# Reshaping a minibinder for a Nocardioides SseB domain

The target is an SseB N-terminal domain-containing protein from Nocardioides, and the sequence used may cover just one of its domains. The site is an exposed beta strand, flanked by nonpolar patches and a stretch of helix and loop.

Target sequence: MLEPDPTHSRVIPDPGFPGDDGSAAPELAAALAAWQDDSTAYAEALGALQRSRVVVPVVAVLGEVEHDDAGLAREKDSDMATVLVQGADGRLALLAFTGTAALATWSREARPVPVTAQVAARSALQDGAAALVVDLAGPVRFVVEGDDLRGLAEGWTLARVPGGVAWIRPERESSASILR

Starting binder, 93 residues: QLRRPSDFPVEGFFVRFRVSSHRDRDELEEIVERFLEDLGFPDVGVRVTRRFPDDGDEEFEFTLELRGDLPSQEELENFFSAARRFLRELRER

Modelled complex:
């Protein structure tokens, strides 16, 4: 069963990411490489992802899509297709990529849409995905699920703890903020 | 207990289209059928959900869910080509 959501956007329009040349964020690439070599560095990789822009593959009609200087697509209120993968246990995951090179390794035809990791995680949950899979075709495949996916989506503060991560819901709103 | 990342062994491909169209029902069915013929995915599951705007029946909103095995590189290229044609056909009215 598919849930309709007329106020829902899988990708929030953005005027672009200033200075973004489509490459993977150096901090994220380094953190993922370090995690690949040492599985105890998971918290560092997750934190780097939280601070990073990823690209999400979409289908869009040419001529209605703006491209920035790096060839990254921007979509405004367009119909788009969300690409997911299904795991062996039947759960779905949203695909994301650290940059245009990683996306092109998976598909030359998909259009990269830059979003924050928070927006990607929120889109994953909104589409019924249980996970976000980063760089499915390499160089370092990184999967976020469960409480970590929700933490990214909600923008909670990540804390390192022995053996993993914890999420701290920031005390960030007064009553005045809610009135908006 | 904090969650650690899983391997998430990928076995399948799932695509969800959420689109609006002003076409009548018969035109929509023809476009969807051509799209499904173009895909070449084995074991495709399709679900269409219709939606009517408050100002009459001038517009349909539907979602297609396509499920299949993880595509080869060629199948993936064919998918994106067919999907762009599908979206273009929906828009051309």

The binder's first strand pairs with the target's strand around Thr82 to Gln86. The loop before it rests near target Ala93 and Val133, and the binder's second helix lies across target Val59, Trp106 and Glu109.

All structures and changes in binding described here come from computation, with no experiment to confirm them. Replacements are always in the binder, and each candidate is compared with the parent sequence, meaning the best design up to that point.

## F80R

Q: What happens when F80R puts arginine in the second helix?

A: Predicted binding is reduced. Binder Phe80 lies against target Val59, Val83, Trp106, Glu109 and Ala110. The candidate has no reliable bound model, but a charge probably suits this largely nonpolar patch poorly, even with Glu109 nearby.

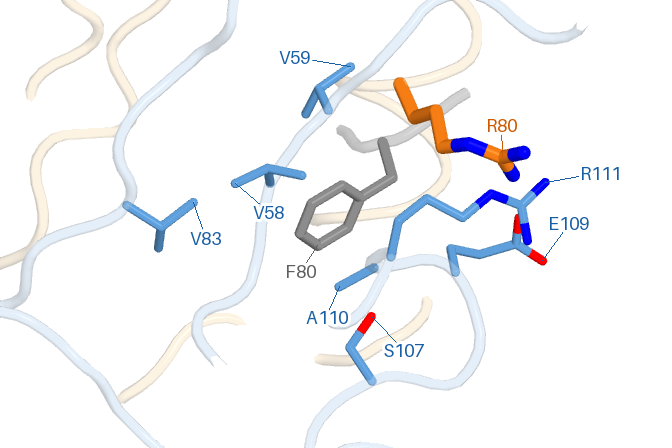
F80R overlaid on the earlier pose, with the old side chain gray, the new one orange and target residues, including Val59, Val83 and Glu109, blue. These views use one predicted model apiece and draw its polar contacts as dashes; the text counts only contacts that most of the models share.

## F8Y + E11L + R18N + E77Q

Q: How does F8Y + E11L + R18N + E77Q compare?

A: It ranks lower, and its placement is uncertain. Binder Phe8 occupies a pocket lined by target Ala93, Val133 and Val143, where tyrosine's hydroxyl may be awkward. Asn18 cannot reproduce Arg18's salt bridge to target Asp127. The other replacements alter side chains touching target Ala88 and Glu109, so the cause is not isolated.

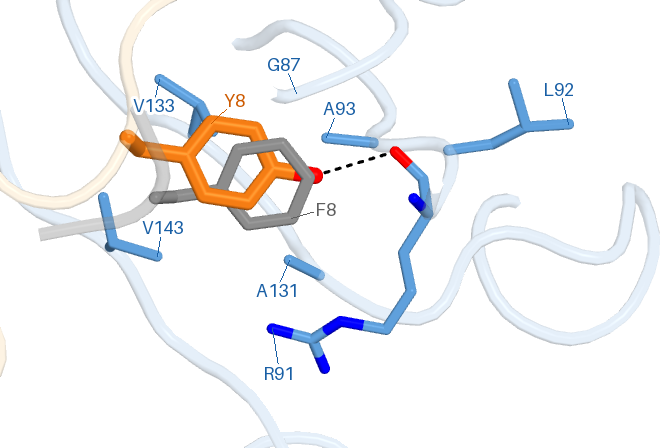
F8Y beside target Ala93, Val133 and Val143.

## P9N + R16K + F80K + L87N

Q: What does P9N + R16K + F80K + L87N do?

A: It brings a large predicted loss, with no dependable pose. Binder Pro9 rests on target Ala88, Arg16 pairs with Thr82 through its backbone, and Phe80 and Leu87 both cover Val59. Making the helix's nonpolar face polar is a plausible cause, though any of the replacements could contribute.

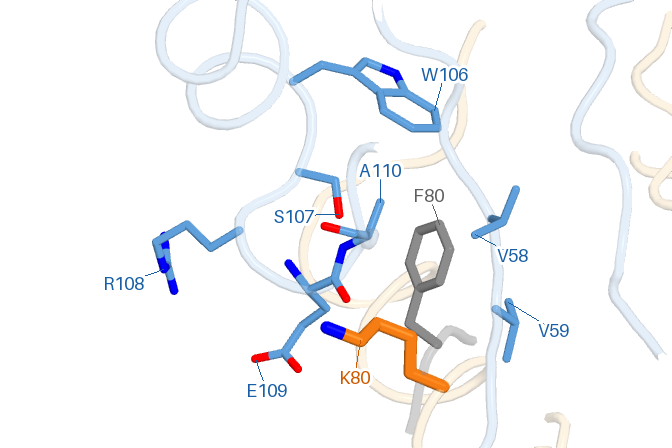
F80K overlaid on the earlier pose, near target Val59, Trp106 and Glu109.

## R16P

Q: What is the effect of R16P in the first strand?

A: The candidate is expected to be a weaker binder. Binder Arg16 hydrogen-bonds backbone to backbone with target Thr82 and also reaches the backbone of Asp127. No convincing complex emerges with proline, which lacks an amide hydrogen and probably disrupts the strand pairing.

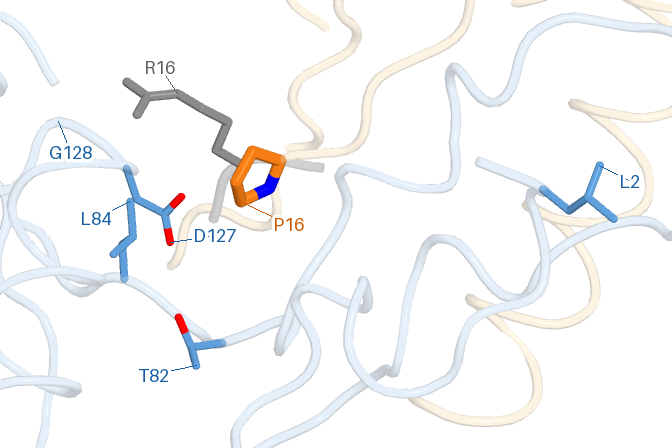
R16P near target Thr82, Leu84 and Asp127.

## F8D + F13H + F17L + E77P

Q: How does F8D + F13H + F17L + E77P fare?

A: It ranks far lower and cannot be placed reliably. Aspartate brings charge to the pocket that holds binder Phe8. Binder Phe13, on target Val83 and Trp106, becomes more polar, and Phe17, on Ala81, shrinks. Proline may also distort the second helix. These possible costs cannot be separated.

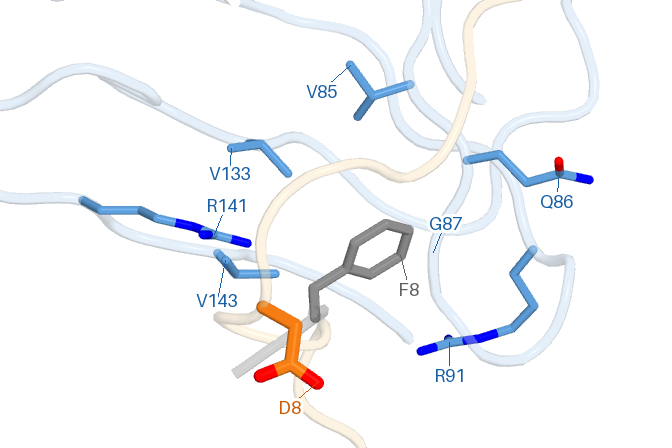
F8D overlaid on the earlier pose, near target Val85, Val133 and Val143.

## E65D + F79H

Q: What follows from E65D + F79H?

A: Predicted binding is reduced, and the pose becomes uncertain. Binder Glu65 has no persistent target contact and Phe79 only grazes target Val59, so the contacts do not explain the result. An effect on the binder's own fold is possible.

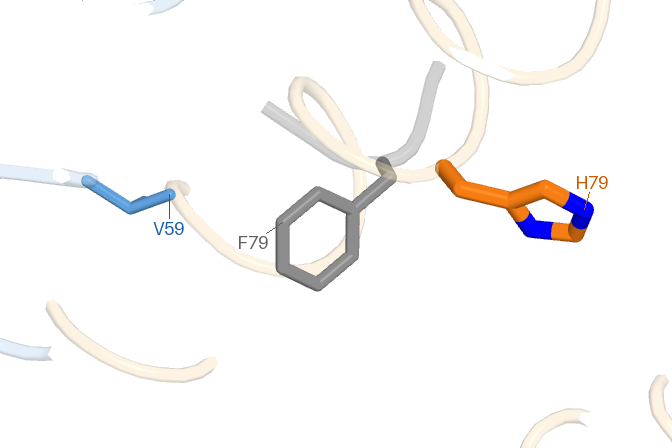
F79H near target Val59.

## E77D

Q: What does shortening an acidic side chain with E77D do?

A: Predicted binding is improved. Binder Glu77 simply rests against target Glu109. Asp77 hydrogen-bonds to Ser107 and the backbone of Arg108 and Glu109, and forms a salt bridge with Arg108. The shorter side chain seems to set its carboxylate where this loop can hold it. Binder Gln73 also gains a hydrogen bond to the backbone of target Ala104. E77D enters the parent sequence.

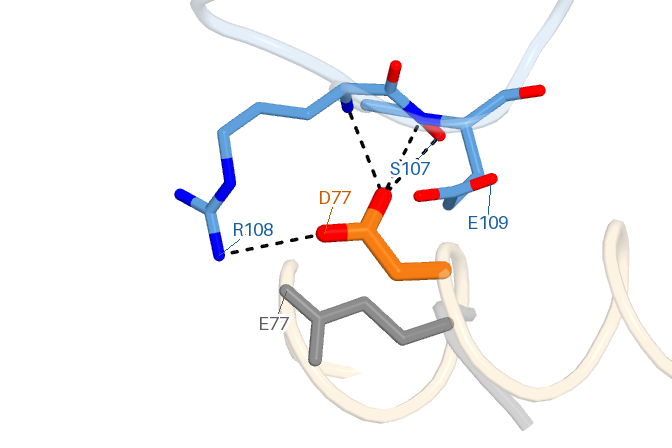
E77D beside target Ser107, Arg108 and Glu109.

## Q1W + F14M + V15S + F80L

Q: Where does Q1W + F14M + V15S + F80L rank?

A: It ranks far lower, without a trustworthy pose. Binder Phe14 covers target Leu84, Gln86 and Leu92, and Phe80 spans the patch from Val59 to Ala110. Val15 makes only glancing contact and Gln1 nothing steady. Losing the rings while making the strand more polar may be too much at once, but no single replacement can be blamed.

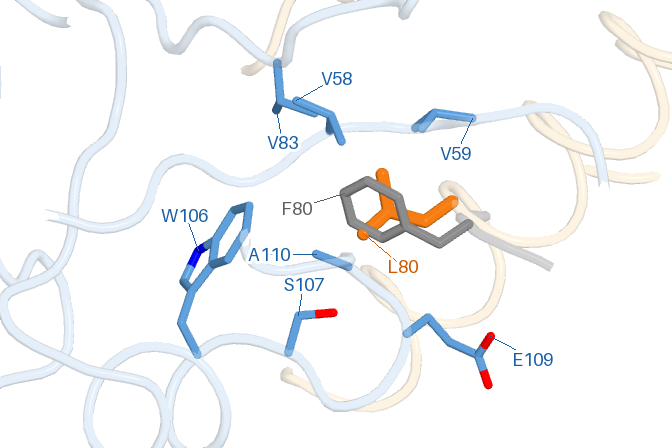
F80L near target Val59, Val83, Trp106 and Ala110.

## F8S + V10S + R18M + L76Q

Q: What comes of F8S + V10S + R18M + L76Q?

A: It is expected to reduce affinity sharply, and no bound arrangement is credible. Polar residues take the place of binder Phe8 in its pocket, Val10 on target Val85, and Leu76 on Trp106. Met18 also lacks the charge to pair with target Asp127. The combined loss of nonpolar packing is a likely explanation.

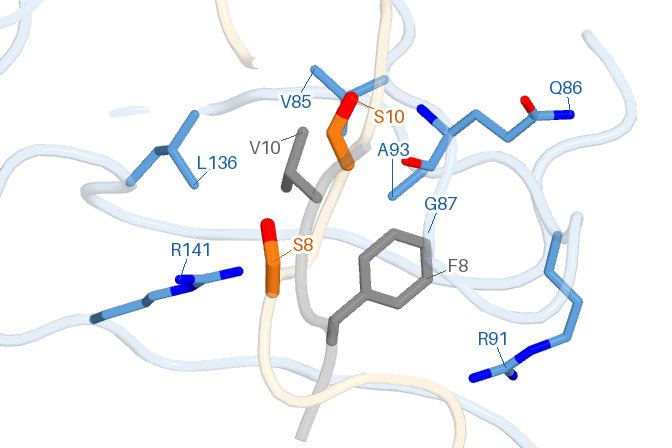
F8S and V10S overlaid on the earlier pose, near target Val85, Ala93 and Leu136.

## G12A + L70E

Q: How does G12A + L70E affect the design?

A: It gives a large predicted gain. Binder Ala12 keeps glycine's backbone pairing with target Gln86, and position 70 has no steady contact before or after. Binder Phe13 moves from target Val83 to Val85 and Leu136, and Val15 settles on Val59, while Phe17 leaves Val59 and Arg18 loses its salt bridge.

Alanine may steady the strand by limiting backbone freedom, but the contacts leave the size of the gain unexplained, and neither replacement is tested alone. Both join the parent sequence.

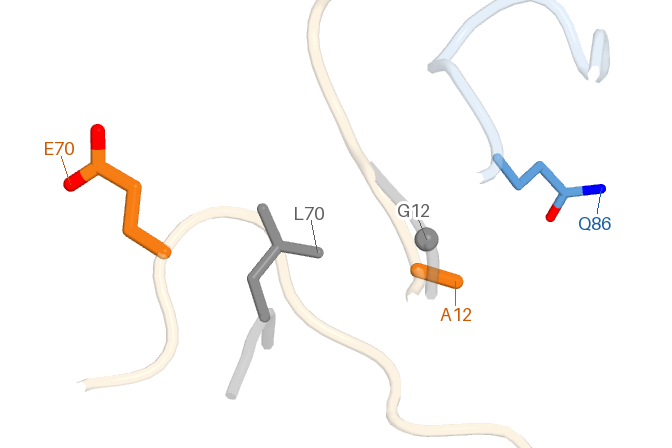
G12A and L70E, with target Gln86.

## R3D + F14V

Q: What difference does R3D + F14V make?

A: Predicted binding is essentially unchanged. Binder position 3 loses its contact with target Tyr42. Val14 keeps the backbone pairing and packing with target Leu84 but no longer reaches Gln86 or Leu92, which suggests that the pairing matters more here than the ring. The parent sequence is kept.

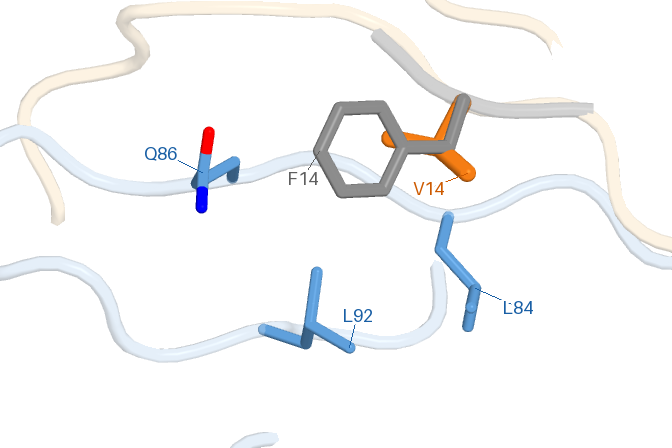
F14V near target Leu84, Gln86 and Leu92.

## F13L + F80K

Q: What is the result of F13L + F80K?

A: The candidate is expected to be a much weaker binder. Binder Leu13 keeps target Trp106 but trades Val85 and Leu136 for Val83, and Lys80 retains only Val59. The pose shifts, and binder Gln73 loses its hydrogen bonds to the backbone of target Ala104 and Thr105. Arg18 regains its salt bridge without rescuing the candidate. A cost for charge at position 80 would fit F80R, although Leu13 may share responsibility.

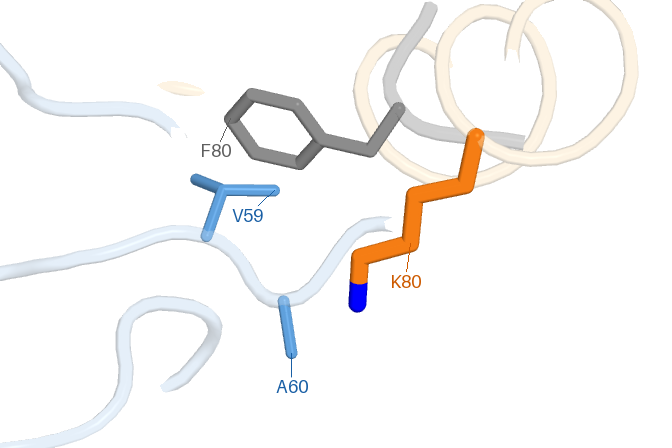
F80K near target Val59 and Ala60, with the old binder overlaid on the new pose.

## Q1N

Q: What does Q1N do at the start of the chain?

A: It ranks about level with the parent sequence and is not adopted. Binder Gln1 has no lasting contact and Asn1 merely brushes target Gly163, so this similar side chain probably has little to offer.

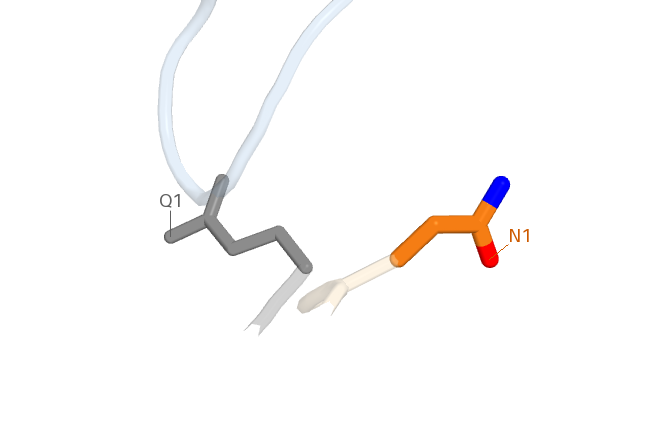
Q1N, with the old binder overlaid on the new pose and no target residue close enough to draw.

## L76V

Q: How does L76V alone perform?

A: The result is a predicted loss. Binder position 76 touches target Trp106 with either side chain. Elsewhere, binder Arg88 leaves target Val61 and Glu70 gains a salt bridge with Arg141. These contacts offer no clear explanation, though valine may fit less snugly among the present neighbours.

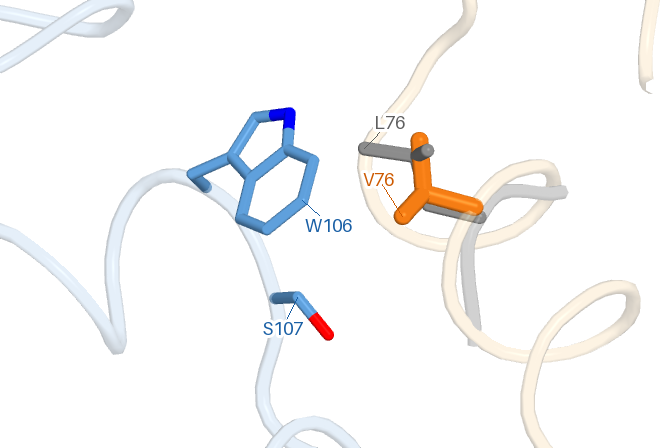
L76V beside target Trp106 and Ser107.

## Q73E

Q: What happens when Q73E turns an amide into an acid?

A: It is expected to reduce affinity. Binder Gln73 hydrogen-bonds to the backbone of target Ala104 and Thr105 and lies against Trp106, Ser107 and Arg108. Glu73 holds none of these steadily, and binder Asp77 stops packing against Arg108. The likely reason is that glutamate cannot donate hydrogen bonds to backbone carbonyls as glutamine can.

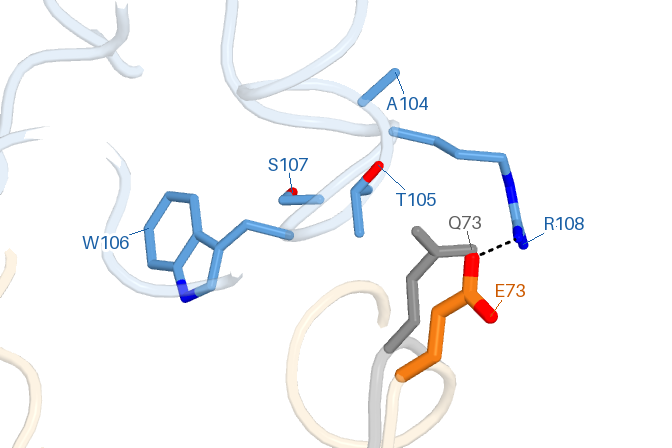
Q73E near target Ala104, Thr105 and Trp106.

## L2A + L76Y

Q: How does L2A + L76Y compare with the parent sequence?

A: Predicted binding is greatly reduced. Binder Ala2 picks up target Ser39 and Thr40, but Tyr76 scarcely meets Trp106, which Leu76 packs against. Farther along the helix, binder Arg84 leaves target Ala60 and Leu87 leaves Val61. The bulky tyrosine may unseat the helix, though it is not tested alone.

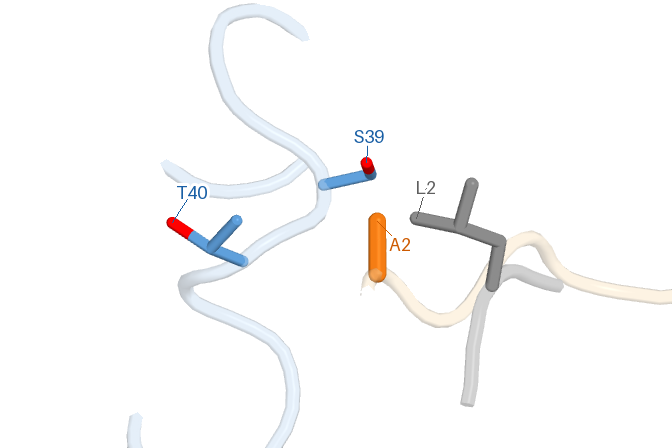
L2A near target Ser39 and Thr40, with the old binder overlaid on the new pose.

## F13V + L76V + F80L + R91I

Q: What does F13V + L76V + F80L + R91I do?

A: It is expected to enhance affinity. Binder Val13 and Val76 both touch target Trp106, although position 13 gives up Val85 and Leu136. Leu80 keeps only Glu109 and Ala110. Ile91 trades arginine's salt bridge with target Asp79 for packing on Val61 and Leu62, and binder Phe17 also reaches Val61.

L76V ranks lower alone and F80L appears in an earlier losing combination, so context evidently matters. The smaller side chains may settle together while isoleucine secures the helix end, but none can be credited individually. All four enter the parent sequence.

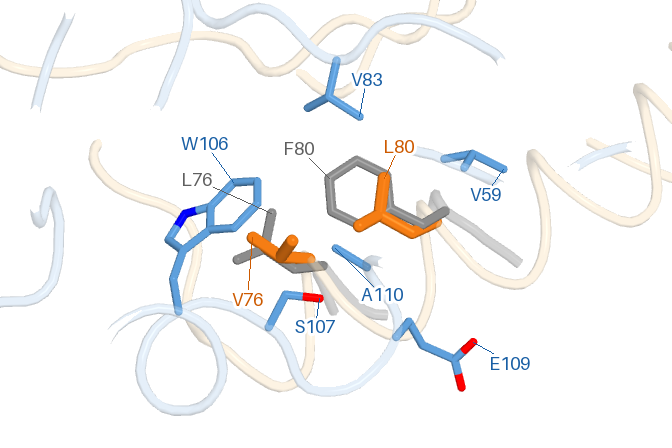
F80L and L76V near target Trp106, Glu109 and Ala110.

## V15T + D77L

Q: What is the effect of V15T + D77L?

A: This candidate ranks lower. Binder Thr15 only skims target Val59, where valine packs. Leu77 loses aspartate's hydrogen bonds to the Ser107 to Glu109 loop, and a new bond from binder Ser81 to target Glu109 does not make up the difference. Losing the carboxylate is a plausible cause given E77D, but Thr15 may contribute.

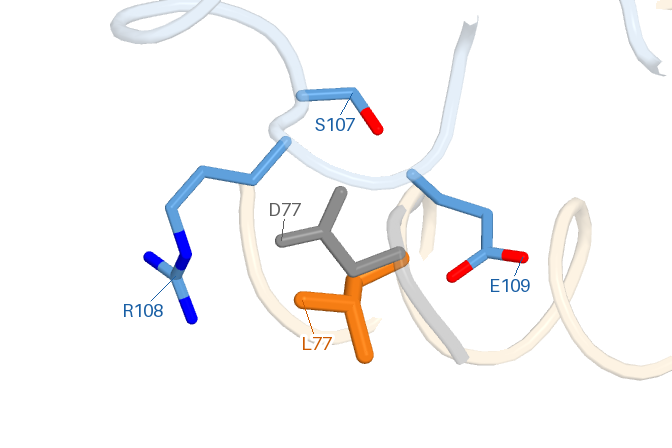
D77L beside target Ser107, Arg108 and Glu109.

## The resulting design

The best design carries G12A + F13V + L70E + L76V + E77D + F80L + R91I. It ranks far above the start, and its interface is predicted with confidence.

Final sequence: QLRRPSDFPVEAVFVRFRVSSHRDRDELEEIVERFLEDLGFPDVGVRVTRRFPDDGDEEFEFTLELRGDEPSQEEVDNFLSAARRFLRELIER

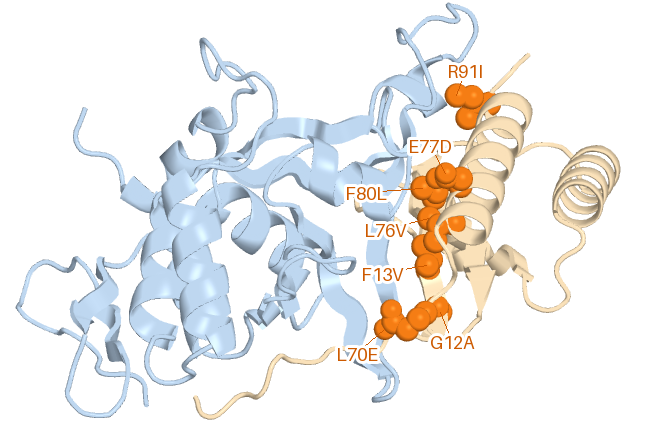
The whole final complex, with the target pale blue, the binder pale orange and side chains that differ from the start as orange spheres.

## What this target wants from a binder

The predictions favor an unbroken strand, with binder positions 11, 12, 14 and 16 pairing with target Gln86, Leu84 and Thr82. Proline at 16 is disfavored, while position 14 appears to accept valine. Ahead of the strand, Phe8 fills the pocket at target Ala93, Val133 and Val143. Every candidate replacing it ranks lower, though always with other changes present.

Along the helix, the models favor an amide at 73 for the backbone of target Ala104 and Thr105, and a short acid at 77 for the Ser107 to Glu109 loop. They also favor nonpolar side chains at binder 13 and 76 against target Trp106, at 80 against Glu109 and Ala110, and at 87 and 91 around Val61, with sizes best judged in combination. At the rim, binder Glu70 pairs with target Arg141, though its separate value is untested.

The predictions argue against positive charge at binder position 80, an acid at 73 and, less certainly, tyrosine at 76 or broadly polar replacements across the nonpolar face.